# A nanobody against ribosome maturation factor RimM

The target was RimM from a Dadabacteria bacterium, a factor that helps the small ribosomal subunit mature. The binding site combined strands, including a largely hydrophobic stretch, with neighbouring loops bearing both nonpolar and charged side chains.

Target sequence: MALPESAKQSLVLYGKITKRHGLSGEVKMFAFGGHPETLSRVKKVYIEVPDRTEPGKFILSKVRTQKNTAILKLKGVDTPEAADGLRNLNVLVERDDLQPPGEDEYYWSDLIGLQVCTSRGETIGEVRDLIDSGGHDILVIKSSGRGREFLVPFVKRFVTAVDLDGSVITVEPVEGLLE

Starting nanobody: QVQLQESGGGLVQAGGSLRLSCAASGSIDFILIMGWYRQAPGKEREFVAGIRLDGITYYADSVKGRFTISRDNAKNTVYLQMNSLKPEDTAVYYCAVNDTPLWEIDPEDEELYNYWGQGTQVTVSS

Predicted structure:
Amino acid sequence: MALPESAKQSLVLYGKITKRHGLSGEVKMFAFGGHPETLSRVKKVYIEVPDRTEPGKFILSKVRTQKNTAILKLKGVDTPEAADGLRNLNVLVERDDLQPPGEDEYYWSDLIGLQVCTSRGETIGEVRDLIDSGGHDILVIKSSGRGREFLVPFVKRFVTAVDLDGSVITVEPVEGLLE
Amino acid sequence: QVQLQESGGGLVQAGGSLRLSCAASGSIDFILIMGWYRQAPGKEREFVAGIRLDGITYYADSVKGRFTISRDNAKNTVYLQMNSLKPEDTAVYYCAVNDTPLWEIDPEDEELYNYWGQGTQVTVSS
């Protein structure tokens, strides 16, 4: 089966369903990157459903947001049992449905894969993942070939530049790294 | 600065259980790894267990299967559940944390941790 290349590559991991909510089939979602309010402007989400190679499309009928979470009403998910069946599943959105990030804001998908260098020009690795610490995102950086991981809080005192066009993040060297 | 307060130590019979807690307070932006070390009289301090912010855990071979480390990120608190205690587990147990970028993740490296608690005594009698 041939899939539209744009549809497959245009989906961005946005959050994860953490639990059912209420008696009418609502679900609670944690928004990776901390911007659940973006969902108030989209009509649909995609959920990675077990035993399927493609995420399932769901129409959003209602969204309420609070801090890093959202409560979603999905068309066709109308009972607590149906909502509970979506627990722990990833939620994706089409990239075209996202607003451009504000200044100093970056989507996780835009950061993953960037080369990481020090301000002195040393390449230390590539961003492989992010961890949400509740107040700050933490870059998980893998060095080439060895499986080493570095954890760098994504804050300005440690991350001095993000160059999406050049595919590079610049970090401030710390004791022990340069020698 | 980060202050660490251990609690939960004491005297217990062999085969018993204890739960240690360590709460971090002070000027805390983030704590990337929390760990437990122990030092028996006449011995060097040794790694017991560590836990990353994302939940990945590490254990010394001598405690694997008997001890469980966990953390509550909202409270900046790490726990060590110690089951099936043996007289060999008798030691002062120290909490340790790191709050700077981790360029090489080796939870058994004491230099990784830049804040240490004062320790809590665990005594396991036979």

Numbering runs sequentially along each chain, without an antibody scheme. All structures and binding outcomes here were computer predictions, not measurements. Each step made one or two swaps in the reference, meaning the best nanobody so far.

## CDR1 and CDR3 around the target's L151 and P153

Step 1 combined F to I at position 30 with P to T at position 101, and binding was predicted to weaken. The binder's F30 and P101 had both rested on the target's P153 and F158. The variant had no reliable pose, and neither swap could be blamed alone.

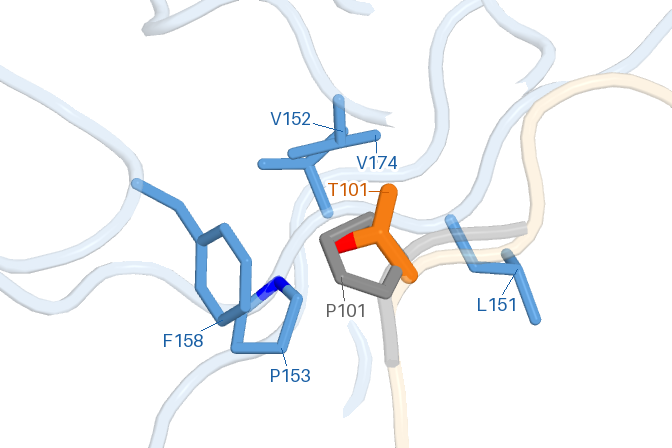
P to T at position 101 near target L151, V152, P153, F158 and V174, with the old side chain gray, the new one orange and target residues blue. Only one of the repeated predictions is pictured each time, with dashes for its possible hydrogen bonds; the text follows the consensus of the predictions, so the two can differ.

Step 2, E to D at position 104, was likely a wash. The glutamate had formed a salt bridge with the target's R148. Aspartate kept the charge on a shorter arm, but the pose was too uncertain to show whether the bridge survived.

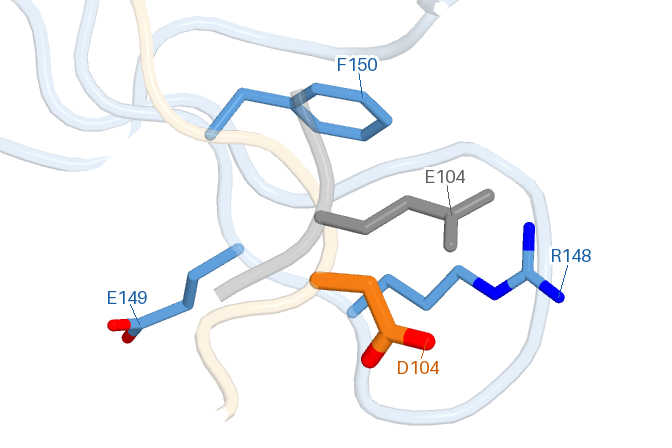
E to D at position 104, with target R148, E149 and F150.

Step 3, L to W at position 102, made no appreciable difference to predicted complex formation. The leucine had packed against the target's L151 and shared a backbone hydrogen bond with it. The tryptophan could not be placed dependably.

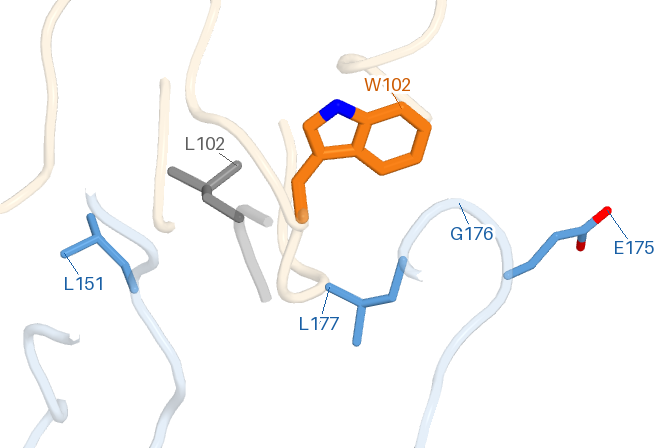
L to W at position 102, with target L151, E175, G176 and L177.

## CDR3 and the patch around the target's F158 and L177

Step 4 paired T to G at position 100 with L to R at position 112, and the modelled complex strengthened. Neither old residue had touched the target consistently. Afterwards, G100 only grazed the target's P153, and R112 still had no stable partner.

The larger changes were nearby. The binder's W103 took over the backbone hydrogen bond to the target's L151 and gained packing on F158 and E172. Meanwhile, the binder's P101 lost V152 and P153, and its L32 also lost P153. Glycine's flexibility may have let the loop resettle, but the swaps were not tested separately. Both entered the reference.

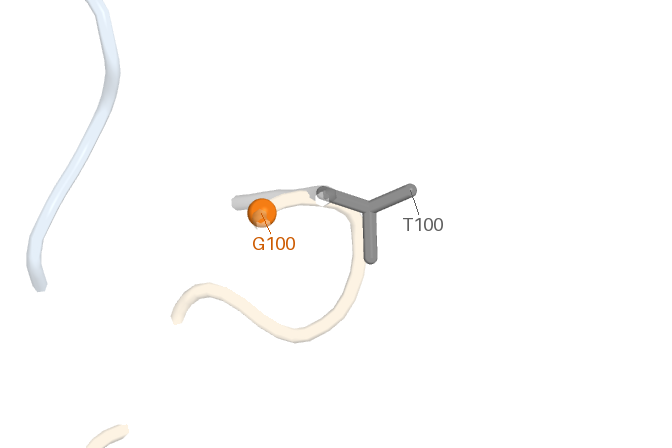
T to G at position 100, with no target residue close enough to draw.

Step 5 tried L to W at position 102 on this new reference, and the target was expected to be held more weakly. The leucine now lay against the target's L177, whereas tryptophan found no lasting contact. The rearranged loop apparently made this position more selective.

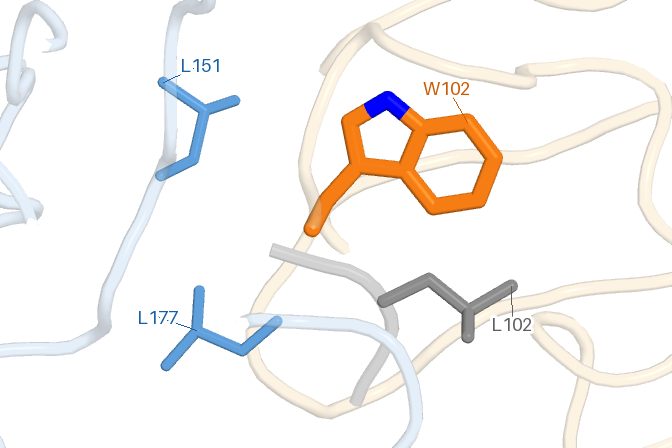
L to W at position 102, with target L151 and L177.

In step 6, L to S at position 102 lowered predicted binding. Serine gave up the target's L177 and merely brushed E175. The binder's L53 also lost I131, and its W103 lost E172. A small polar group probably could not replace leucine's hydrophobic contact. The reference kept L102.

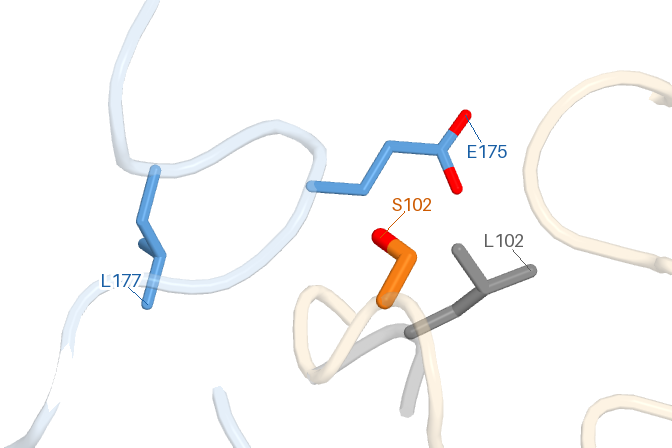
L to S at position 102, with target E175 and L177.

When step 7 applied P to G at position 101 and R to D at position 112, the computed interaction weakened. The proline had only skimmed the target's V174 and L177, and the arginine had no regular contact. With no trustworthy pose, the effects of loosening the loop and reversing a charge could not be separated.

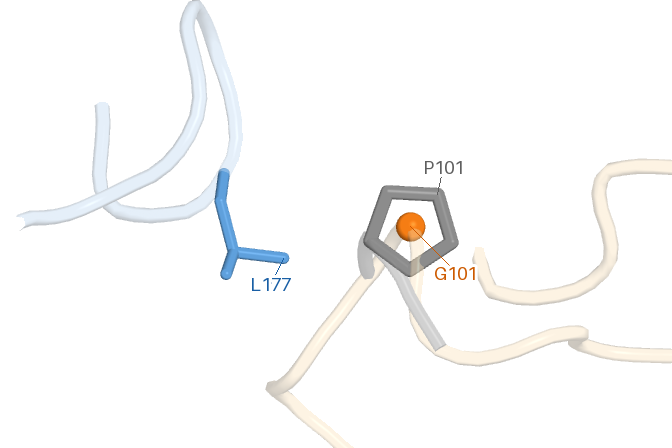
P to G at position 101, with target L177.

Step 8, W to Y at position 103, was likely a setback. Tryptophan had contacted the target's F150, L151, V152, F158, V171, E172 and P173. Tyrosine lay against F150, V174 and L177 and lacked the backbone bond to L151. The binder's L32 and P101 regained P153, and P101 regained F158, while R52 lost L151. This resembled the starting arrangement, suggesting that the larger indole ring was needed to hold the newer one. W103 stayed.

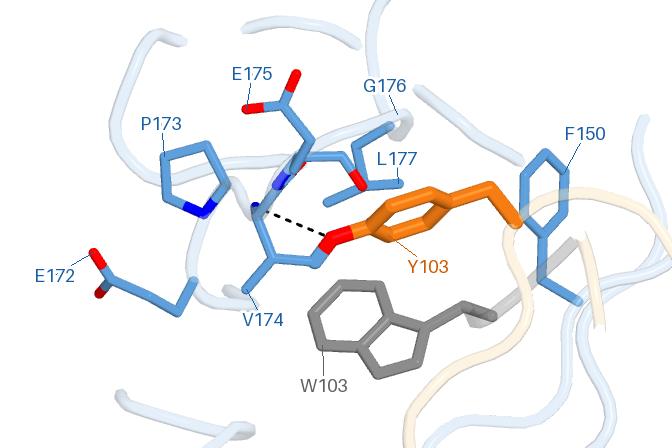
W to Y at position 103, with target F150, E172, P173, V174, E175, G176 and L177.

Step 9, P to L at position 101, brought a predicted gain in complex formation. Where proline had hardly reached the target's V174 and L177, leucine packed against both and against F158. Its longer, branched side chain plausibly covered this hydrophobic patch better. The swap joined the reference.

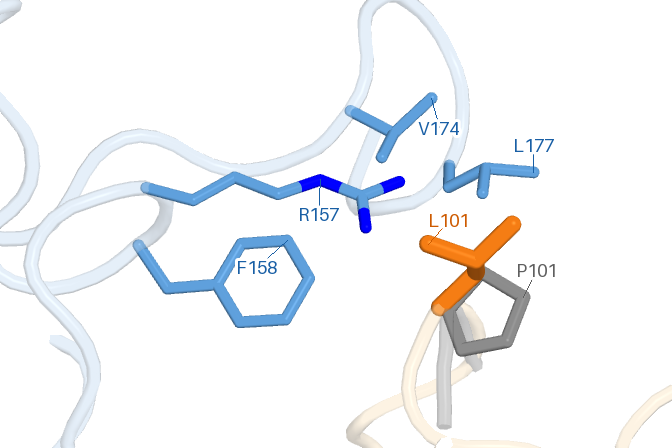
P to L at position 101, with target R157, F158, V174 and L177.

## The target's I131 to I138 stretch and the CDR3 side of the site

With step 10, F to L at position 30, the modelled complex stayed about as stable as before. Phenylalanine had touched the target's H136, I138 and P153, and leucine kept the latter two. An aromatic ring therefore seemed dispensable, although the reference retained F30.

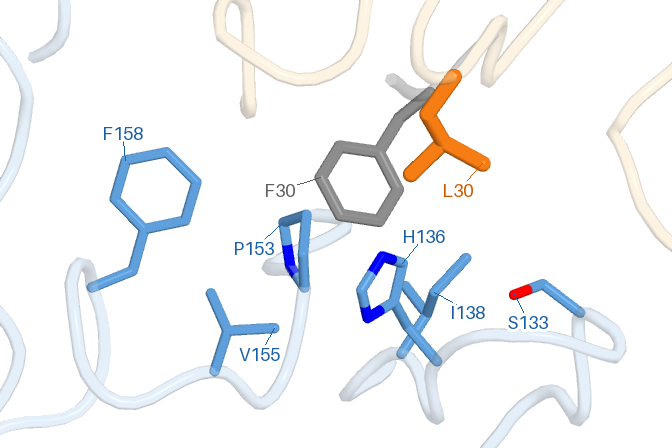
F to L at position 30, with target S133, H136, I138, P153, V155 and F158.

Step 11 made the L to W swap at position 102, now beside L101, and the target was expected to be held far more weakly. Tryptophan sat on the target's G176 instead of L177. The binder's L101 lost F158 and V174, its F30 traded I138 for F158, and its W103 picked up L177. The bulky ring may have undone the packing that L101 had brought, which would explain the greater cost in this background.

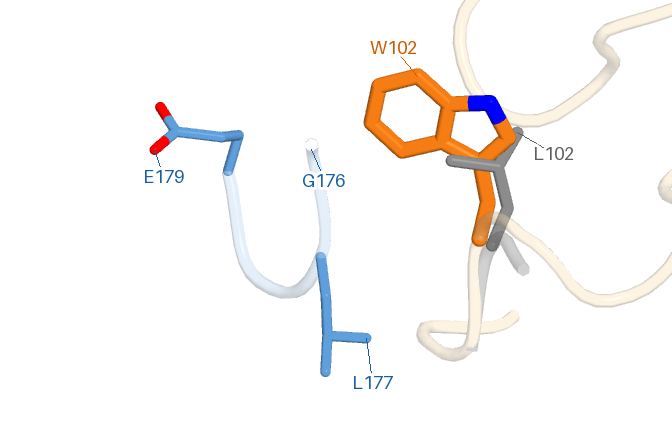
L to W at position 102, with target G176, L177 and E179.

In step 12, F to K at position 30 reduced predicted binding. Lysine left the target's H136, I138 and P153 to lie against S133 and hydrogen-bond to its backbone. Set beside the leucine result, this suggested that covering I138 and P153 mattered more than adding a polar bond. F30 remained.

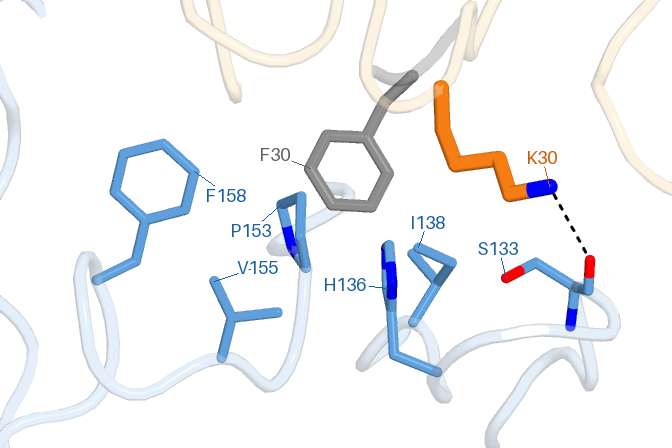
F to K at position 30, with target S133, H136, I138, P153, V155 and F158.

When step 13 introduced L to P at position 32, computed binding weakened sharply. The leucine had packed on the target's I138 and L151, and no credible pose emerged for the variant. Proline has less reach and no backbone NH, so it may have both removed packing and distorted CDR1.

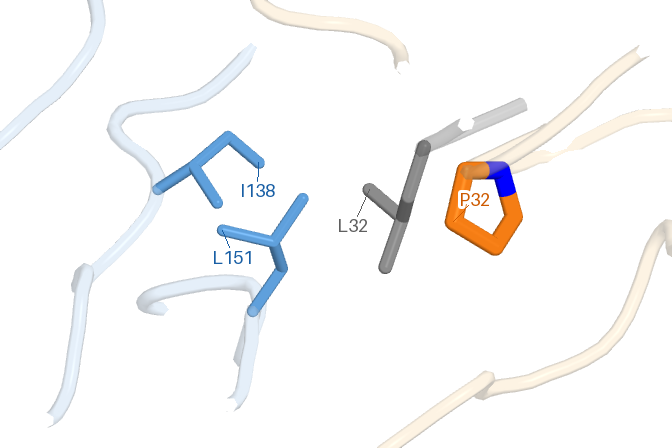
L to P at position 32, with target I138 and L151.

Step 14, D to N at position 54, was likely a major setback. This CDR2 aspartate had rested against the target's I131 without any salt bridge, and the variant's pose was unresolved. The contacts did not explain why removing the charge cost so much.

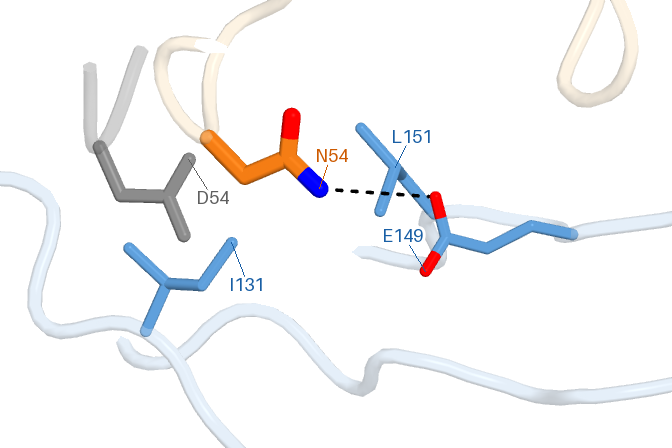
D to N at position 54, with target I131, E149 and L151.

Step 15, P to L at position 107, gave a predicted gain in complex formation. Neither residue made sustained contact with the target, though the binder's L53 regained packing on I138. Releasing proline's backbone constraint may have helped CDR3 indirectly, but the contacts left the cause unclear. This variant became the reference.

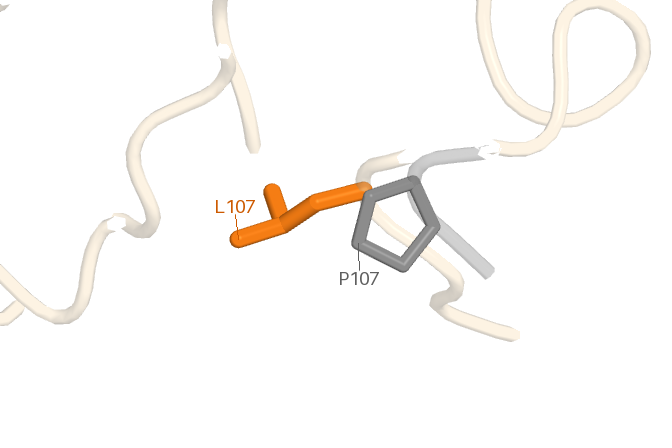
P to L at position 107, with no target residue close enough to draw.

## The whole interface

The best design carried T to G at position 100, P to L at position 101, P to L at position 107 and L to R at position 112. Its predicted binding was far better than the starting nanobody's, with moderate confidence in the modelled interface.

Final nanobody: QVQLQESGGGLVQAGGSLRLSCAASGSIDFILIMGWYRQAPGKEREFVAGIRLDGITYYADSVKGRFTISRDNAKNTVYLQMNSLKPEDTAVYYCAVNDGLLWEIDLEDEERYNYWGQGTQVTVSS

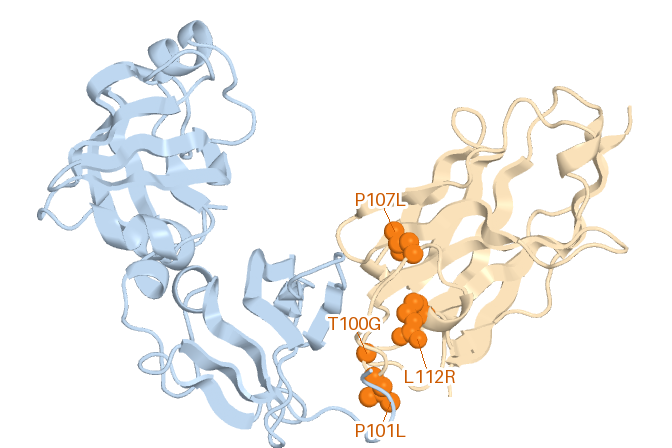
The final complex, with the target pale blue, the binder pale orange and side chains that differ from the start as orange spheres.

The predictions favored a hydrophobic centre built on the binder's W103, packed among the target's V152, F158, V171, E172, P173 and L178. Backbone hydrogen bonds joined the binder's W103 to the target's L151, and its I105 to E149. Leucine suited binder position 101, over the target's F158 and V174, and was the best residue tried at 102. Position 30 needed a nonpolar side chain, F or L, against the target's I138 and P153, while the binder's L32 covered L151.

Around this centre, the binder's D29, R52 and E104 formed salt bridges with the target's R157, E149 and R148, respectively, though their individual value was not established. The predictions also favored keeping D54, along with G100 and R112 as a pair and L107, even though the last three made little or no direct contact. In this binder, they argued against lysine at 30, proline at 32, asparagine at 54, serine or tryptophan at 102, and tyrosine at 103.